# Mutating a nanobody against a Paenibacillus DUF960 protein

The nanobody covered a mixed surface on a DUF960 domain-containing protein from Paenibacillus: a strand near the N-terminus, the helices beside it, and a strand and loops near the C-terminus.

Target sequence: MRHRTFAPRCATKGIHDVLPQSMKLKLFEYVDRQVSSGLDMDYLQIFEFSTKVINSKYHQCIVHRQEVPLRSVEYTICDTDAPLDLTVWIVDEETHATMLLPEEY

Starting nanobody: DVQLVESGGGLVQPGGSLRLSCAASGFTFSLHSMGWFRQAPGKEREFIGAIDWRGNLTYYAISERGRFTISRDNSKNTLYLQMNSLRPEDTAVYYCAASTTPRPVAILPDEYDYWGQGTLVTVSS

This is the structural model for those sequences.
């Protein structure tokens, strides 16, 4: 089992420009939940943000997934005023983890 | 002789702004990734952010809240740190650093080979 901790942590300017601080911390919290549960972590963690309309209100949907081993978890944040539609990556770069947009890789 | 010389520090009121400069000489600036660190009294040196050698990619500590902007001008061998909305907890000695590793960005102090002497920033009313 590989022992990825995704730390220490940084983010690109592109991430800082589009994600609020609370969301940056929440994405790392999702990673930390899986690490603390002893799950096998791929070097690439993928977060797909989309908008859903439920009962005439905007909700933020976030799919947290990885390819090897295949894993996918969906989160919904209810009643969101300004939902995001984008993809965010967290990459384990051996000495640290970088949060970045896919086009920055 | 490699030199990194920080300037632009000083006393500023809370909410104010400062632009720090780091003048580089004695090495090929345009081939090095550059970083900013700070150290408050009694604390460990803290990573602020870094910029790759071309200036195409900038990274910041995950705790950074968008108040600081790193840039570089390779034609002037100068690294910059723009600091806005300064708070008393930003009081520290600010250091620039250069990395000779092949990686475009490094965030650990041990990954930086050249260091400036620092410039003091004091945020106080």
């Amino acid at each position: 089992m590989r022992h990825r901790t995704f730390a220490p942590r940084c983010a690109t300017k592109g991430i800082h420009d589009v994600l609020p601080q609370s969301m940056k911390l929440k994405l790392f919290e999702y990673v930390d939940r899986q690490v603390s549960s002893g799950l096998d972590m791929d070097y690439l963690q993928i977060f797909e943000f989309s908008t859903k309309v439920i009962n005439s209100k905007y909700h933020q949907c976030i799919v947290h997934r990885q390819e090897v081993p295949l894993r996918s978890v969906e989160y919904t944040i209810c009643d969101t005023d300004a939902p995001l539609d984008l993809t965010v990556w967290i990459v384990d770069e051996e000495t640290h983890a970088t949060m970045l947009l896919p086009e920055e890789y | 002789d490699v030199q990194l010389v920080e300037s632009g520090g000083g006393l500023v009121q809370p909410g104010g702004s400062l632009r720090l400069s780091c003048a580089a000489s004695g090495f090929t600036f345009s081939l090095h990734s550059m970083g900013w660190f700070r150290q408050a009294p009694g604390k460990e040196r803290e990573f602020i952010g870094a910029i790759d050698w071309r200036g195409n990619l900038t990274y910041y500590a995950i705790s950074e809240r968008g108040r600081f902007t790193i840039s570089r001008d390779n034609s002037k061998n100068t690294l910059y740190l723009q600091m806005n909305s300064l708070r008393p907890e930003d009081t520290a000695v600010y250091y620039c650093a250069a990395s000779t590793t092949p990686r475009p960005v490094a965030i650990l102090p041990d990954e930086y080979d050249y260091w400036g002497q620092g410039t003091l920033v004091t945020v106080s009313s």

Numbering runs sequentially along each chain rather than by an antibody scheme. At the start, the nanobody's T58 and Y60 formed backbone hydrogen bonds with target K13 and A11, respectively. Its Y59 lay against target C10, T12 and T98, its I62 against R9, K24 and F28, and its I107 against P8, C10 and H96.

All structures and binding outcomes here were computed, not measured. Each candidate was built from and compared with the best design so far, called the reference. All mutations were in the nanobody.

## Candidate 1: R103Y/L108V

R103Y/L108V scored level with the reference and was not kept. In CDR3, R103 had grazed target T95, while tyrosine found no lasting partner. L108 had brushed target P8 and T95, and the shorter valine reached only P8. Nanobody V105 gained a backbone hydrogen bond to target H96, so small gains and losses may have cancelled.

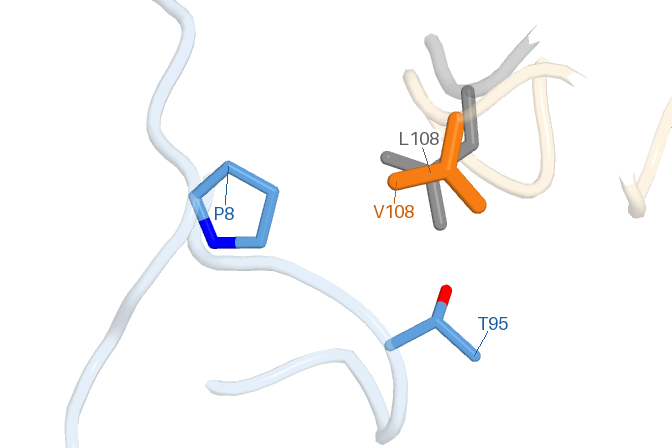
L108V beside target P8 and T95, with the old side chain gray, the new one orange and target residues blue. The close-ups each come from a single predicted structure, whose polar contacts are dashed; some don't hold up in repeat predictions, and the text doesn't count them.

## Candidate 2: L57Y/T58Y/R103Y/E111S

L57Y/T58Y/R103Y/E111S was predicted to diminish binding sharply and was dropped. In CDR2, L57 had rested on target T12 and E104 while T58 bonded to K13; CDR3 residues R103 and E111 had skimmed target T95. The mutant could not be placed reliably. Two added rings might have crowded the backbone pairing, but no mutation was tested alone.

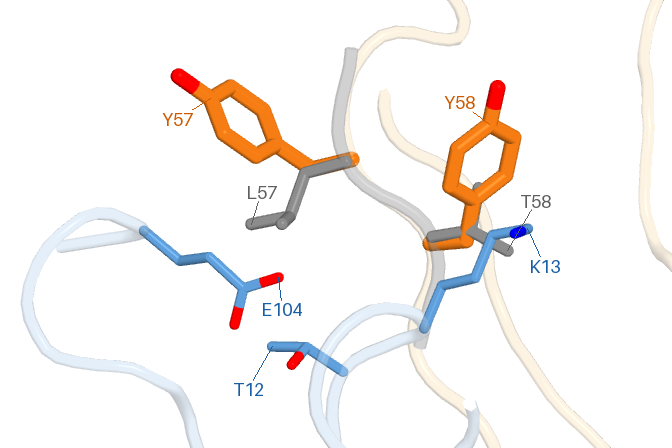
T58Y and L57Y with target T12, K13 and E104.

## Candidate 3: V105N/I107K

V105N/I107K scored far below the reference, which stayed in place. In CDR3, V105 had lightly touched target H96, and I107 had covered P8, C10 and H96. No dependable complex emerged. That patch is largely nonpolar, so burying a charged lysine there would plausibly be costly.

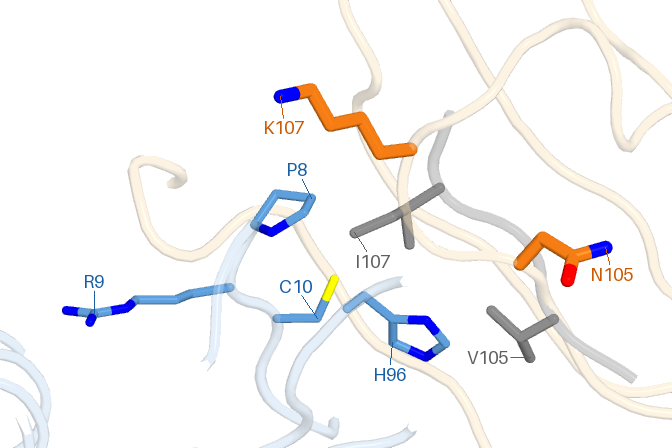
I107K and V105N near target P8, R9, C10 and H96.

## Candidate 4: T58I/V105P

T58I/V105P was predicted to boost binding and became the reference. I58 kept the backbone bond to target K13 and added packing against it, which suits lysine's long hydrocarbon stem. Where valine had only grazed target H96, P105 settled against both C10 and H96, and its ring may also have stiffened CDR3. Either mutation, or both, could explain the gain.

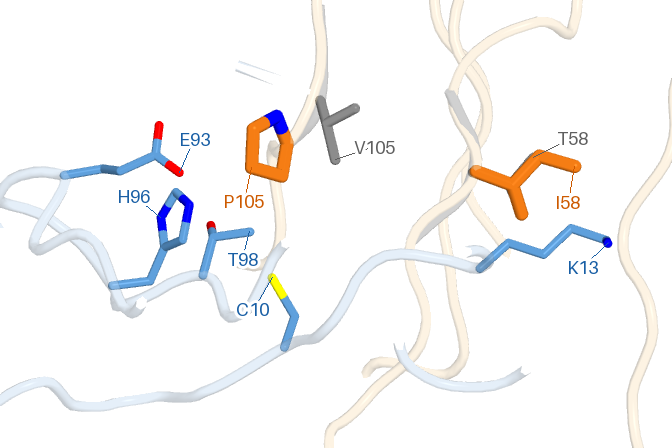
T58I and V105P with target C10, K13, E93, H96 and T98.

## Candidate 5: L57R/P102R

L57R/P102R scored above the reference and replaced it. L57 had by now only brushed target E104, and arginine lightly touched both L100 and E104. Position 102 in CDR3 had no stable contact before or after, although nearby P104 gained packing on target E93. Added positive charge may have suited this acidic region, but the direct contacts explained little.

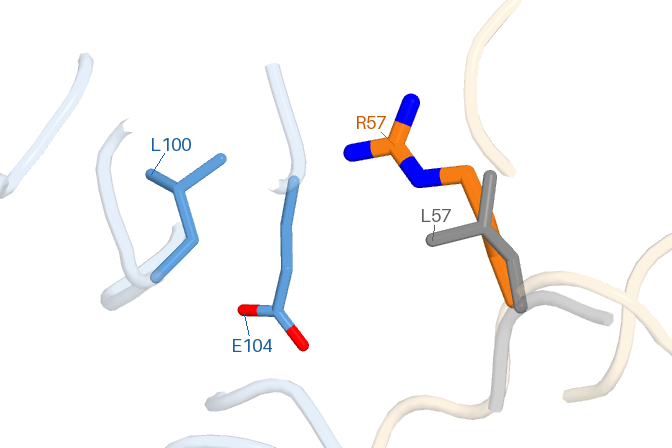
L57R beside target L100 and E104.

## Candidate 6: L31I/I58T/I107N/L108E

With L31I/I58T/I107N/L108E, the nanobody was expected to be a much weaker binder, and it was discarded. No trustworthy pose was found. L31 in CDR1 had made no lasting contact, whereas I58 had packed on target K13, I107 on the P8 patch and L108 on P8 itself. Making two neighbouring hydrophobic contacts polar was a likely source of harm.

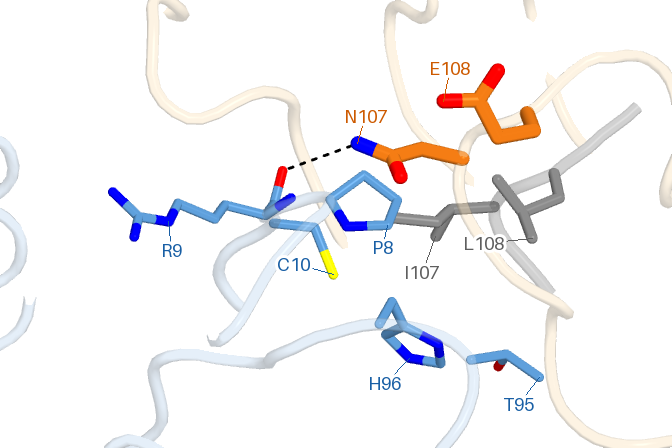
I107N and L108E with target P8, R9, C10, T95 and H96.

## Candidate 7: H32N/A106G

H32N/A106G scored below the reference and was set aside. Neither position 32 in CDR1 nor 106 in CDR3 engaged the target consistently in either form, and nanobody I107 even gained packing on target R9. The contacts did not explain the decline, though glycine may have loosened the loop.

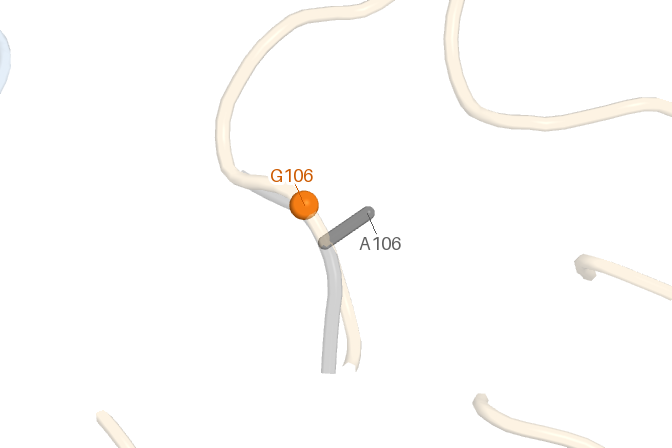
A106G, with no target residue near enough to draw.

## Candidate 8: I58Y/T100R/L108P/E111L

A large drop in binding was predicted for I58Y/T100R/L108P/E111L, so the reference stood. I58 and L108 had packed on target K13 and P8, respectively; E111 had skimmed T95, and T100 in CDR3 had no regular partner. The mutant's placement was uncertain. Proline might have distorted CDR3, but its effect could not be separated from the others.

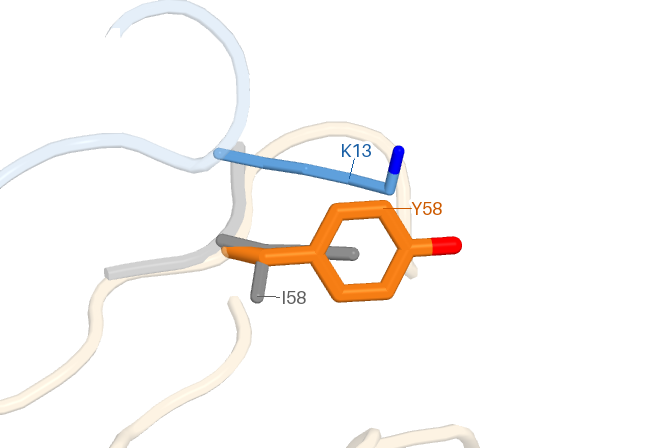
I58Y beside target K13.

## Candidate 9: A106G/I107V

A106G/I107V was expected to give a weaker binder and was not retained. G106 now brushed target T95 and H96, and V107 kept isoleucine's partners P8, C10 and H96. Elsewhere, nanobody E64 lost its packing on target H16, as did P104 on target E93. Both candidates carrying A106G had declined, which cast suspicion on glycine without isolating it.

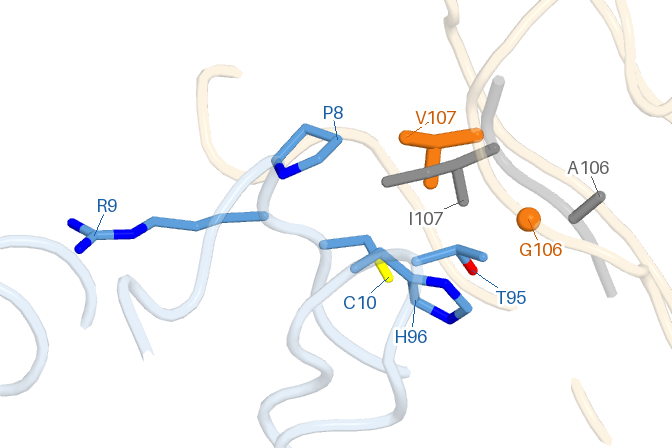
I107V and A106G with target P8, R9, C10, T95 and H96.

## Candidate 10: I58Y/I107L

I58Y/I107L was predicted to diminish binding, leaving the reference unchanged. Y58 preserved the backbone bond to target K13 but lost isoleucine's packing on it. L107 still covered target P8, C10 and H96 and also reached R9. The lost packing, or a poorer fit of leucine's differently branched chain, may have outweighed that addition.

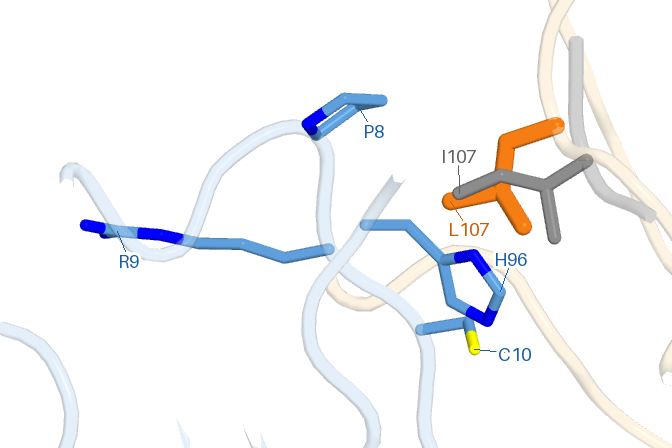
I107L against target P8, R9, C10 and H96.

## Candidate 11: Y59K/E111Y

Y59K/E111Y scored far below the reference and was rejected. The Y59 ring in CDR2 had lain across target C10, T12 and T98, while E111 had only grazed T95. The mutant had no reliable binding mode. A long, charged lysine over that uncharged strand surface seemed the likelier problem.

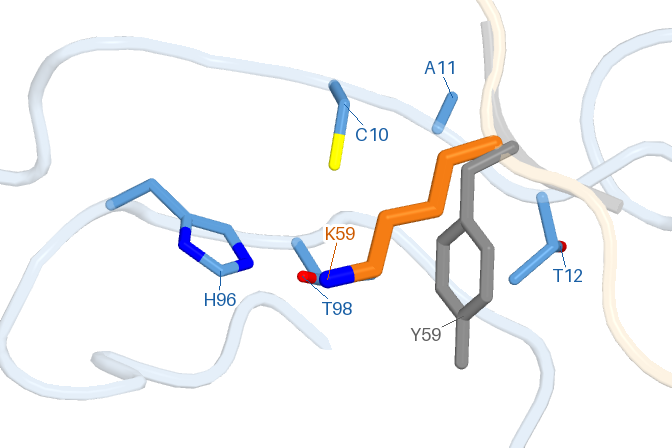
Y59K, laid onto the reference pose, with target C10, A11, T12, H96 and T98.

## Candidate 12: R57K/I58V/I107N/L108F

R57K/I58V/I107N/L108F was expected to make a far weaker binder and went no further. Its new contacts could not be assigned with confidence. R57K preserved the charge that had been near target E104, and I58V shortened the group that had packed on K13. More drastically, I107N and L108F put an amide and a bulky ring where aliphatic chains had met target P8.

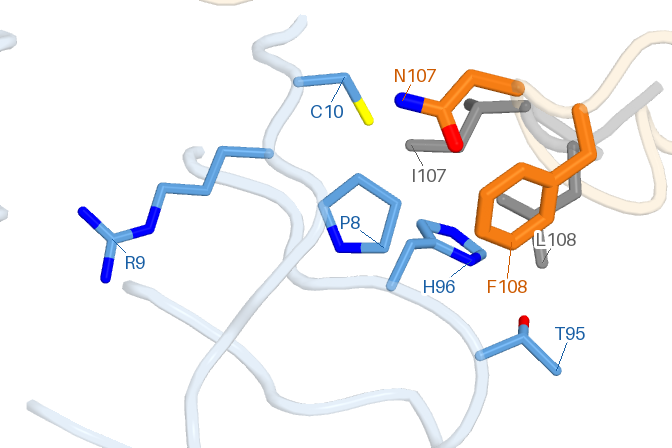
I107N and L108F near target P8, R9, C10, T95 and H96.

## Candidate 13: W53L/N56D/I58T/I107N

Predicted binding fell steeply with W53L/N56D/I58T/I107N, and the reference held. W53 and N56 in CDR2 had lacked lasting contacts, unlike I58 on target K13 and I107 on P8, C10 and H96. As with every candidate bearing a polar residue at 107, no convincing complex formed. This suggested a need for hydrophobic packing there, although other mutations were always present.

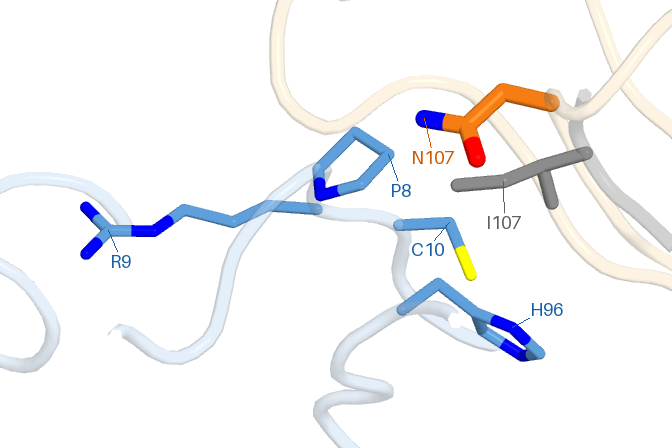
I107N with target P8, R9, C10 and H96.

## Candidate 14: Y59F/I107V

Y59F/I107V scored below the reference and was not adopted. F59 retained tyrosine's packing on target C10, T12 and T98, and V107 still met P8, C10 and H96. Only a hydroxyl and a methyl group had gone, and the unchanged contacts offered no explanation.

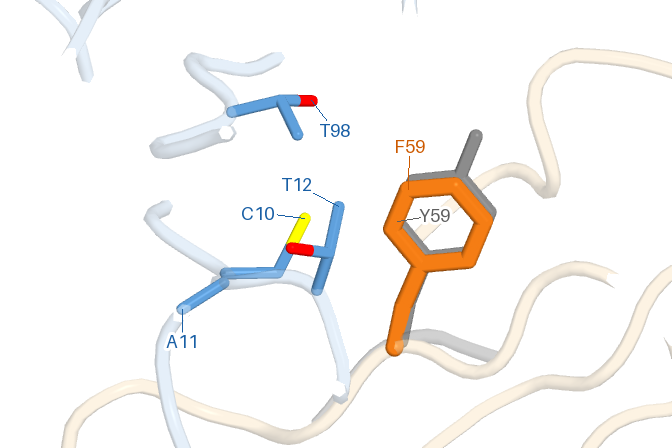
Y59F over target C10, A11, T12 and T98.

## Candidate 15: I58L/L108Y

I58L/L108Y was predicted to diminish binding greatly and was abandoned. The original residues had packed on target K13 and P8, respectively, and the mutant could not be positioned with confidence. Leucine lacks the beta branching that favors an extended backbone, and tyrosine may have been too large beside P8, but both explanations remained conjecture.

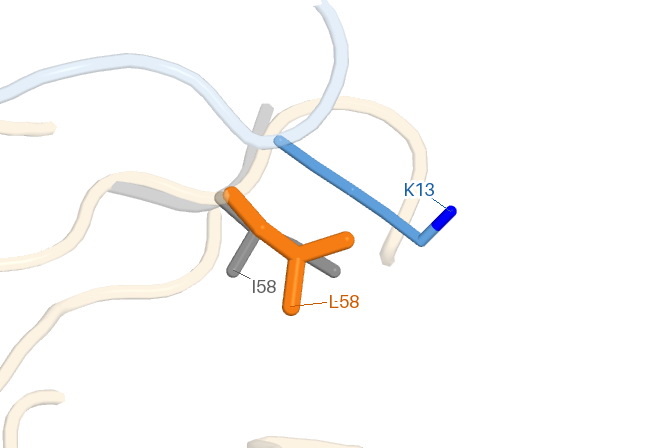
I58L next to target K13.

## Candidate 16: F29S/W53L/Y59S/I107V

F29S/W53L/Y59S/I107V was expected to be a much stronger binder and became the reference. Positions 29 in CDR1 and 53 in CDR2 made no stable contact before or after, and V107 kept isoleucine's partners. S59 held on to target C10 but gave up T12 and T98. Nanobody R57 now packed on T12 and formed a salt bridge with target E93, while R103 formed another with target E94. Packing was lost between I58 and target K13, and between E64 and target H16.

The small serine may have opened room for R57, as phenylalanine and lysine would not. I107V had appeared in two lower-scoring candidates, so it was unlikely to be the sole cause. No variant isolated any of the four mutations.

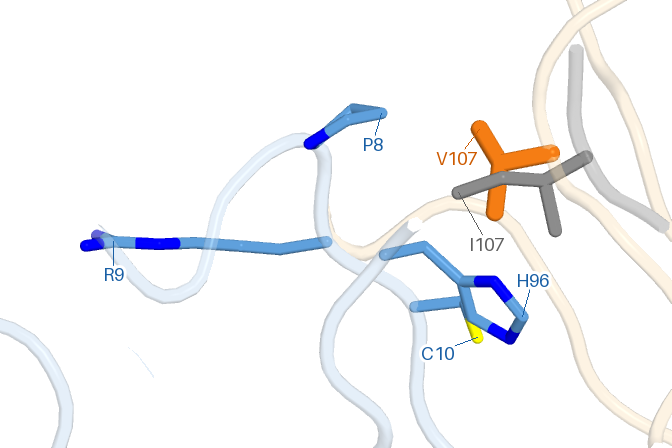
I107V against target P8, R9, C10 and H96.

## The resulting design

Candidate 16 was the best overall and scored far above the start. It carried F29S/W53L/L57R/T58I/Y59S/P102R/V105P/I107V, and its interface was predicted with confidence.

Final nanobody: DVQLVESGGGLVQPGGSLRLSCAASGFTSSLHSMGWFRQAPGKEREFIGAIDLRGNRISYAISERGRFTISRDNSKNTLYLQMNSLRPEDTAVYYCAASTTRRPPAVLPDEYDYWGQGTLVTVSS

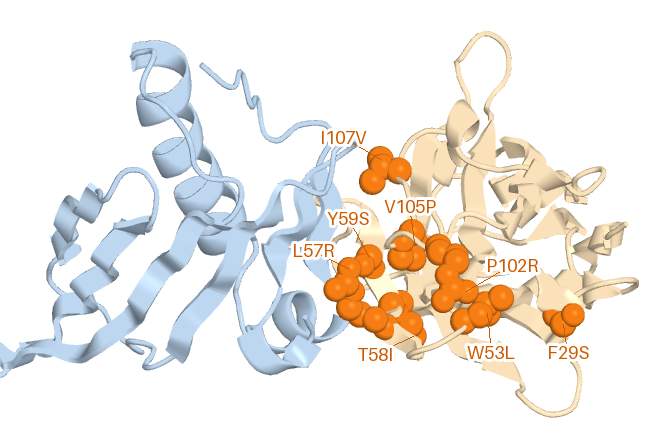
The whole final complex, with the target pale blue, the nanobody pale orange and side chains that differ from the start as orange spheres.

## What this target wants from a binder

The predictions favored backbone pairing of nanobody positions 58 and 60 with target K13 and A11. Two framework residues, neither ever varied, supported it: Y60 on target K13 and H16, and I62 on R9, C10, A11 and F28. Isoleucine was preferred at 58, while candidates with tyrosine or leucine there fared worse.

In CDR3, they favored compact nonpolar side chains over target P8, C10 and H96: proline at 105, isoleucine or valine at 107, and leucine at 108. Next to this patch, the best design paired arginines 57 and 103 with target E93 and E94, with a small serine at 59.

The predictions argued against polar or charged residues at 107, lysine at 59, glycine at 106, and aromatic residues, proline or glutamate at 108. Because mutations always came in groups, each preference was an inference that could depend on the neighbouring residues.